The target is a carrier domain-containing protein from Actinomycetes.

Target sequence: MTTNDVLRALTPLISAHARHLPATASSALTADTRLEQDLRMDSMAIVHVLEDIEDTFGFAIPDERLAGVYTVGDLVDIVRSTSEAPERVA

Starting binder: SPYERMQIILLSYVEDQPPDYATLLEMRADTKGYYEAVKDTDNEEAKDILLYMISYLEDRMEEAANN

Co-folded model of the target and the binder:
Amino acid sequence: MTTNDVLRALTPLISAHARHLPATASSALTADTRLEQDLRMDSMAIVHVLEDIEDTFGFAIPDERLAGVYTVGDLVDIVRSTSEAPERVA
Amino acid sequence: SPYERMQIILLSYVEDQPPDYATLLEMRADTKGYYEAVKDTDNEEAKDILLYMISYLEDRMEEAANN
Repeated sequence: MTTNDVLRALTPLISAHARHLPATASSALTADTRLEQDLRMDSMAIVHVLEDIEDTFGFAIPDERLAGVYTVGDLVDIVRSTSEAPERVA
Repeated sequence: SPYERMQIILLSYVEDQPPDYATLLEMRADTKGYYEAVKDTDNEEAKDILLYMISYLEDRMEEAANN
């Protein structure tokens, strides 16, 4: 999947947990959109998005990938890296 | 646990992208809200993690207030 394909797939998952969506930009999340500063998501909301990602894409995100999740693009990177290099054995 | 994941995300964010005082205050309020939701349960792991996160945020707030 391309970055834009992943971004489109993630937008509804992220929007479901955001406390603030710009009225004109709710469908226009970009890779640079900041989860805490722009969307006002607390850390537990981000955990819930990660759970939704795992359920949607059928993989488990290892805890080592959770450090450094700050933007929508960081979530896109998790999906792309996991899709291209399958998660290590459970 | 979701609380372990929450801790990883919060601590890495604060260390790598230190928030201003107002943001730290908001993060502490949110974390206290999660603590209040579990404080009367027997989920000791959640309580321990959340109390640690609150103390961590308070220390970061003190540093931000003094700079």

Nothing here is measured in a lab: the structures are computed, and each effect is judged from the predicted interface.

True or false: the M6N+I8L mutant is predicted to bind less tightly than the starting binder, our first reference.

Result: True, far less tightly. In the binder's first helix, M6 rests against target S43 and M44, and I8 against target D63, L66 and A67. The mutant cannot be placed reliably on the target. A short, polar asparagine may be a poor replacement for methionine, but either substitution could be responsible.

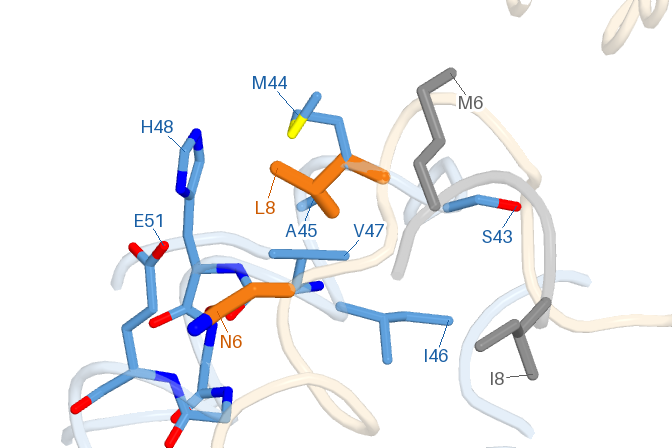
M6N+I8L overlaid on the reference pose near target S43, M44 and V47, with old side chains gray, new ones orange and target residues blue. Throughout, dashed lines are the polar contacts of just the one model drawn; only those that persist from model to model count as bonds in the text.

Would R5E make the binder better?

Result: Probably not; predicted binding is far worse. R5, also in the first helix, lies against target V47 and L66, forms salt bridges with target E54 and D63, and hydrogen-bonds to the backbone of target I61. With glutamate, no dependable binding position emerges, plausibly because the two target acids repel it.

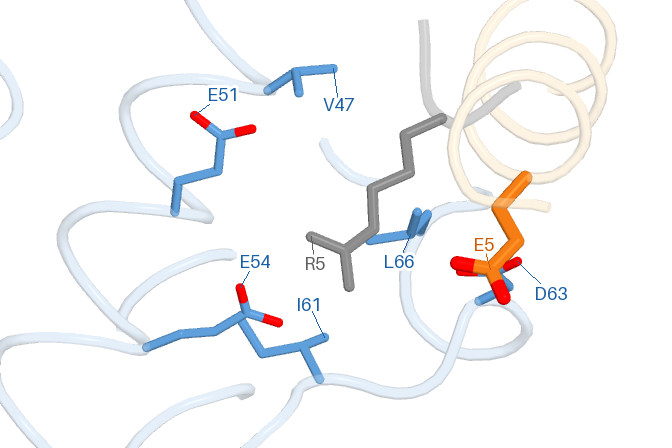
R5E overlaid on the reference pose, with target V47, E54, I61, D63 and L66.

Rate I9S+L10Y: helps, hurts, or neutral?

Result: It hurts predicted binding badly. Binder I9 nestles against target S43 and I46, while its neighbor L10 only grazes that serine. The mutant's placement is uncertain. Serine probably gives up nonpolar packing and tyrosine may crowd its surroundings, but we cannot separate the two effects.

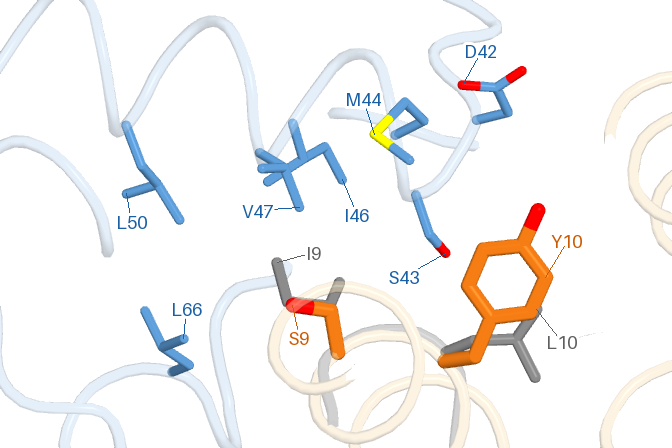
I9S+L10Y overlaid on the reference pose, with target S43, M44 and I46.

True or false: E26D is expected to loosen the binder's hold.

Result: False; predicted binding is roughly equal, and the reference stays. E26, in the binder's second helix, forms a salt bridge with target R40. Aspartate, one carbon shorter, keeps the charge but makes no lasting contact, suggesting that this bridge contributes little.

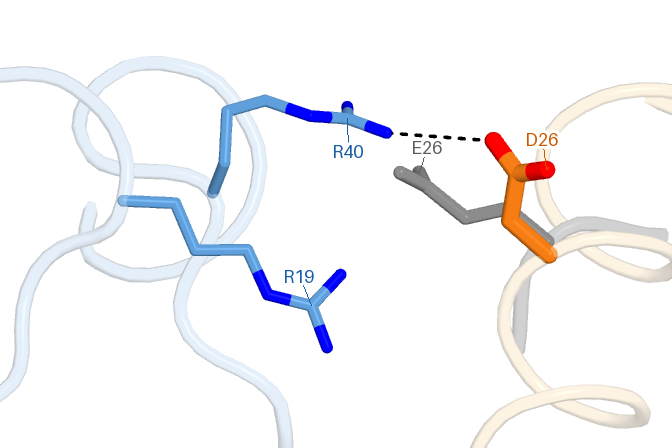
E26D with target R19 and R40.

Would E4K+Y13F improve the binder?

Result: Probably, yes; predicted binding is better, and this mutant becomes the reference. In the first helix, Y13 sits against target E36, Q37 and Y70, hydrogen-bonding to Q37. Phenylalanine keeps all three neighbors without that bond, so the ring seems to matter more than the hydroxyl. Binder position 4 goes from no stable contact to brushing target D63, where a positive charge may suit. Binder E26 also gains a salt bridge with target R19, while coming near the like charge of target E36. Neither substitution can take the credit alone.

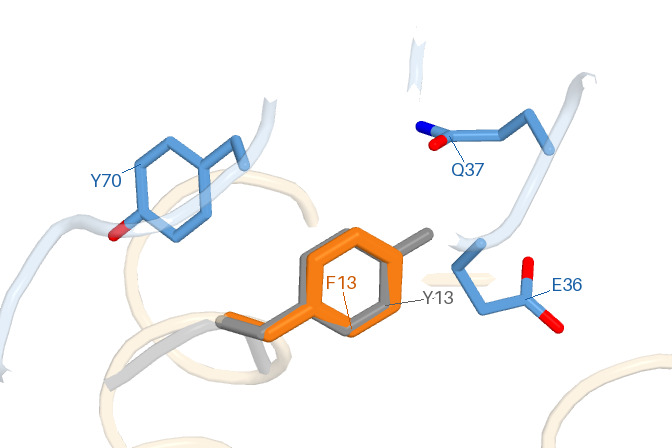
Y13F with target E36, Q37 and Y70.

Rate D20G+T23M+D48G: does it help, hurt, or change nothing?

Result: It helps predicted binding, and all three substitutions join the reference. In the second helix, T23 only skims target E36, whereas the longer methionine settles against target E36 and Q37. Binder E26 no longer sits close to that target glutamate. Binder positions 20, in a loop, and 48, in the third helix, have no persistent contact before or after. The added packing is a tempting explanation, although removing two acids could also help against this acidic site.

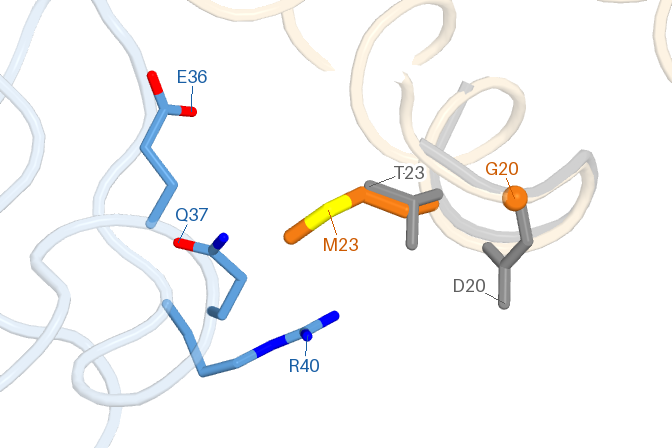
T23M and D20G with target E36, Q37 and R40.

True or false: M6L is predicted to bind less tightly than this new reference.

Result: True, by a wide margin. Leucine still meets target S43 and M44, as methionine does, but binder P2 loses its contact with target M44. Being hydrophobic is apparently not enough here; the site may need methionine's flexible, unbranched shape.

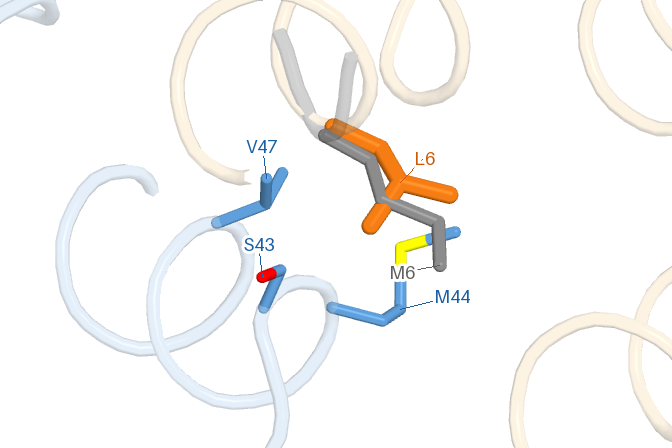
M6L with target S43, M44 and V47.

Would R5H+S12A+E26Y make a better binder?

Result: Probably not; it looks far worse, with no trustworthy bound arrangement predicted. In the reference, S12 touches target A67 and hydrogen-bonds to the backbone of target G68, while its own backbone bonds to target Y70. Alanine removes its hydroxyl. The other substitutions remove the charges that pair R5 with target E54 and D63, and E26 with target R19 and R40. The blame may be shared.

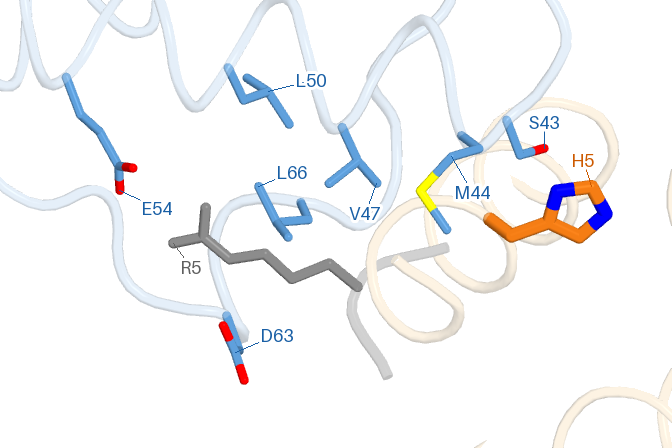
R5H overlaid on the reference pose, with target V47, E54, D63 and L66.

How would you rate L10H+S12F: helpful, harmful, or neutral?

Result: Very harmful to predicted binding. Histidine, like leucine, hardly reaches target S43. F12 keeps the contacts with target A67 and Y70 but lacks serine's bond to target G68. Binder I8 also parts from target A67, and binder E26 from target R19. A bulky ring may disturb the first helix's seating, though the histidine could contribute too.

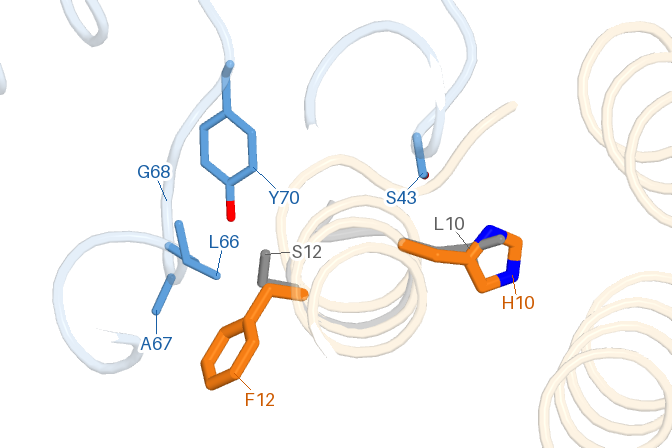
L10H+S12F with target S43, A67, G68 and Y70.

True or false: A22D weakens the computed binding.

Result: False; it is about the same, and the substitution is not kept. Neither alanine nor aspartate at this second-helix position makes a sustained contact with the target, which fits the lack of effect.

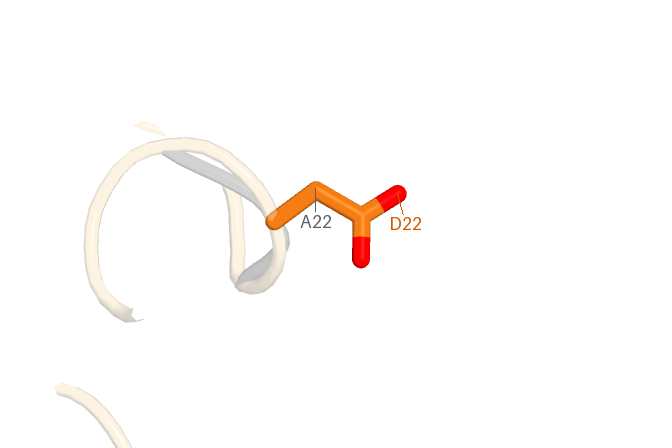
A22D, with no target residue near enough to draw.

Would P18R make the binder better?

Result: Probably, yes; predicted binding improves, and R18 enters the reference. This loop position has no regular contact with the target as either proline or arginine, and binder E26 loses its salt bridge with target R19. The contacts do not explain the gain.

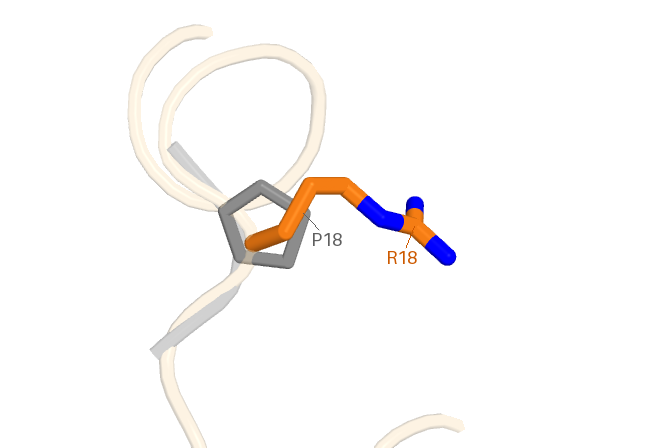
P18R, with no target residue within drawing range.

Rate S12I+F13N: helps, hurts, or neutral?

Result: It hurts, and the predicted loss is large. I12 still touches target A67 but loses both hydrogen bonds, to target G68 and Y70. N13 stays against target Y70 and bonds to target E36, but gives up the ring's packing with E36 and Q37. Binder M23 loses those same two partners, and I8 loses target A67. One new hydrogen bond seems a poor trade for so much fit.

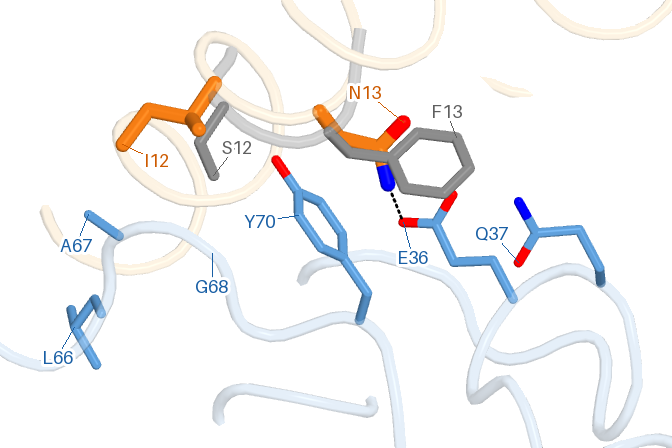
S12I+F13N with target E36, Q37, A67, G68 and Y70.

True or false: the M27F mutant is modelled to bind less tightly than the reference.

Result: True, it is predicted to be weaker. Both side chains at this second-helix position only graze target E36, but binder M23 no longer rests against that residue. Perhaps the rigid ring disturbs its neighbor one turn away.

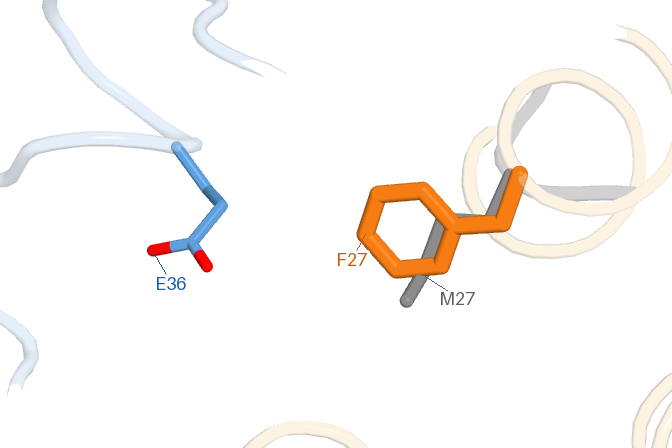
M27F with target E36.

Would L10F+F13M be an improvement?

Result: Probably not; computed binding is much worse. Binder position 10 still only brushes target S43. M13 keeps target E36 and Y70 but loses Q37. Binder Q17 also loses a hydrogen bond to target Q37, and I8 leaves target A67, although S12 gains a bond to target Y70. This fits a preference for a ring at 13, but extra bulk at 10 could also be costly.

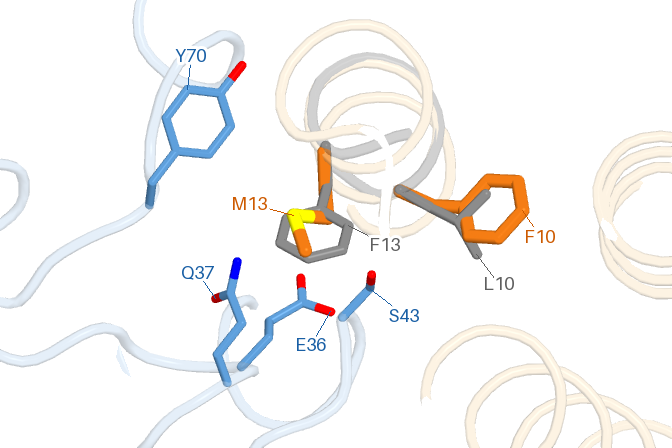
L10F+F13M with target E36, Q37, S43 and Y70.

Rate Y34H: a gain, a loss, or neutral?

Result: Neutral in the prediction, so the reference keeps tyrosine. From the second helix, Y34 hydrogen-bonds to target D42 and leans on target D42 and M44. The smaller histidine loses the packing against D42 but retains the bond and the M44 contact, which appears to suffice.

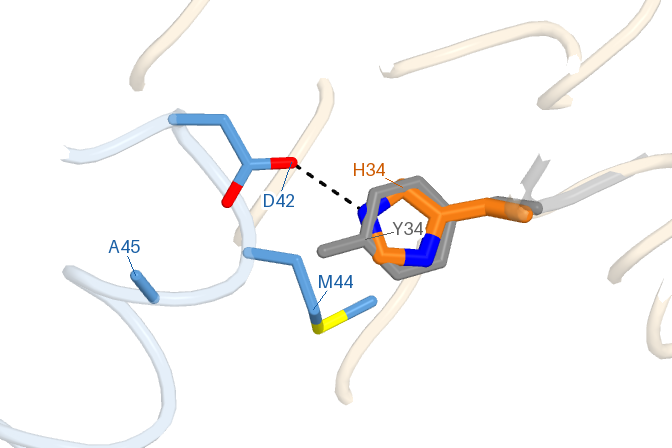
Y34H with target D42, M44 and A45.

True or false: P2L+E26K+M27H is expected to bind less tightly than the reference.

Result: True, and the predicted drop is steep. At the start of the first helix, L2 adds target V47 to proline's contact with target M44. H27 goes beyond methionine's glancing touch, bonding to target E36 and meeting target D42. However, K26 trades the salt bridge with target R40 for a position near the positive target R19, and binder M23 loses target E36. Repulsion and disturbed packing may outweigh the added contacts.

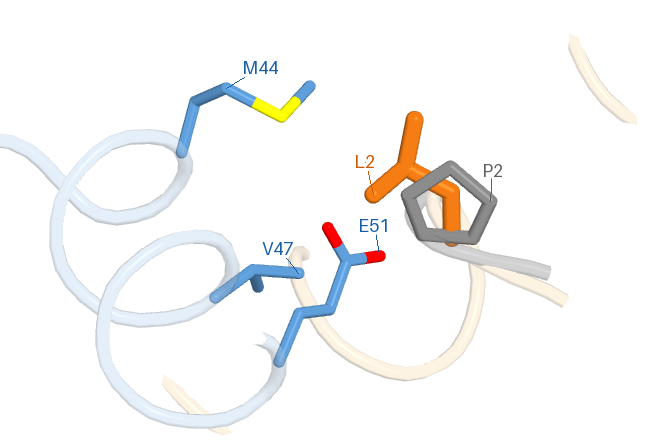
P2L with target M44, V47 and E51.

Would P2K+R5Q make the binder better?

Result: Probably not; predicted binding looks unchanged, and the reference stands. K2 touches target M44 as proline does. Q5 stays against target V47 and L66, but loses the salt bridges to target E54 and D63 and the bond to target I61. Binder E26 regains its bridge to target R19. Arginine's bridges thus seem dispensable in this pairing, though lysine may compensate. The damage from R5E may owe more to adding a negative charge than to losing a positive one.

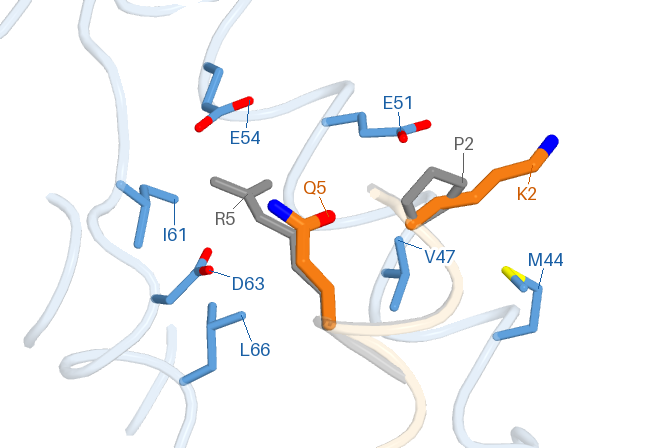
P2K+R5Q with target M44, V47, E54, D63 and L66.

Rate L10A+S12K+Q17G: helps, hurts, or neutral?

Result: It hurts predicted binding severely. A10 remains in marginal contact with target S43. K12 holds on to target A67 and Y70 but lacks the bond to target G68. Glycine removes binder Q17's hydrogen bond to target Q37 and its packing against target Y70, while M23 loses target E36. Either lost hydrogen bond could matter, but no substitution is isolated.

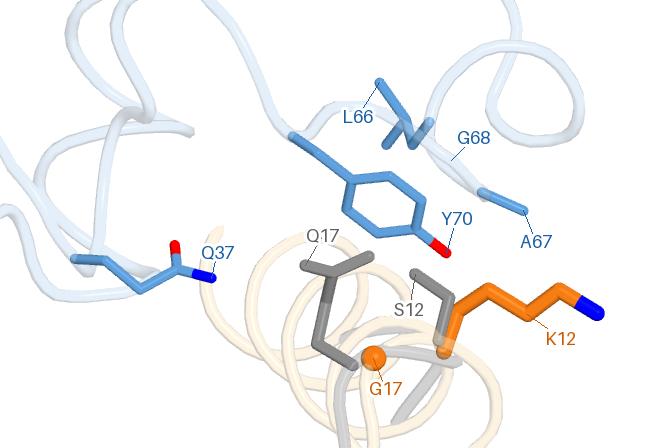
S12K and Q17G with target Q37, A67, G68 and Y70.

The best design overall is therefore E4K+Y13F+P18R+D20G+T23M+D48G. Its interface is modelled with confidence, and its predicted binding is far better than that of the starting binder.

Final sequence: SPYKRMQIILLSFVEDQRPGYAMLLEMRADTKGYYEAVKDTDNEEAKGILLYMISYLEDRMEEAANN

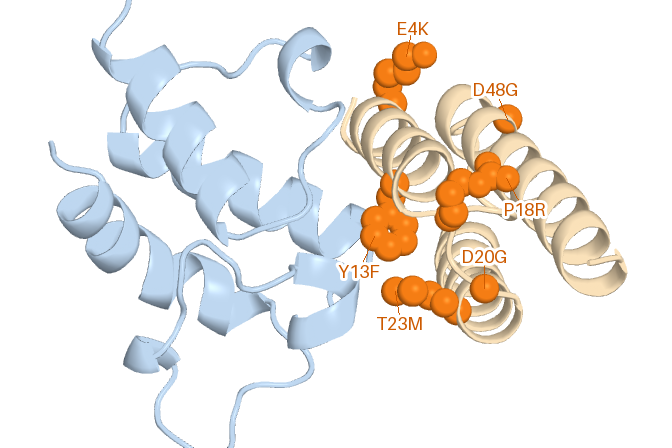
The whole final complex, with the target pale blue, the binder pale orange and side chains that differ from the start as orange spheres.

So what does this target want from a binder? The predictions favor a closely fitted first helix: methionine at 6 against target S43 and M44, isoleucines at 8 and 9 against target L66, A67 and I46, a small serine at 12 bonding to target G68, and phenylalanine at 13 against target E36, Q37 and Y70. Binder D16 and Q17 add contacts with that tyrosine. Among these positions, only 6 is tested alone, so the other preferences are less certain. Position 5 takes arginine, or glutamine alongside K2, lying against target V47 and L66.

On the second helix, the predictions favor M23 reaching target E36 and Q37, and accept either tyrosine or histidine at 34 bonding to target D42. Binder D30 pairs with target R19 but is untested, while the bridge from 26 appears optional. Every favored mutant also makes the binder less negative, a suggestive trend rather than a demonstrated cause.

The predictions argue against glutamate at 5, leucine at 6 and phenylalanine at 27, and against combinations that replace serine at 12, remove the ring at 13 or put a positive charge beside target R19.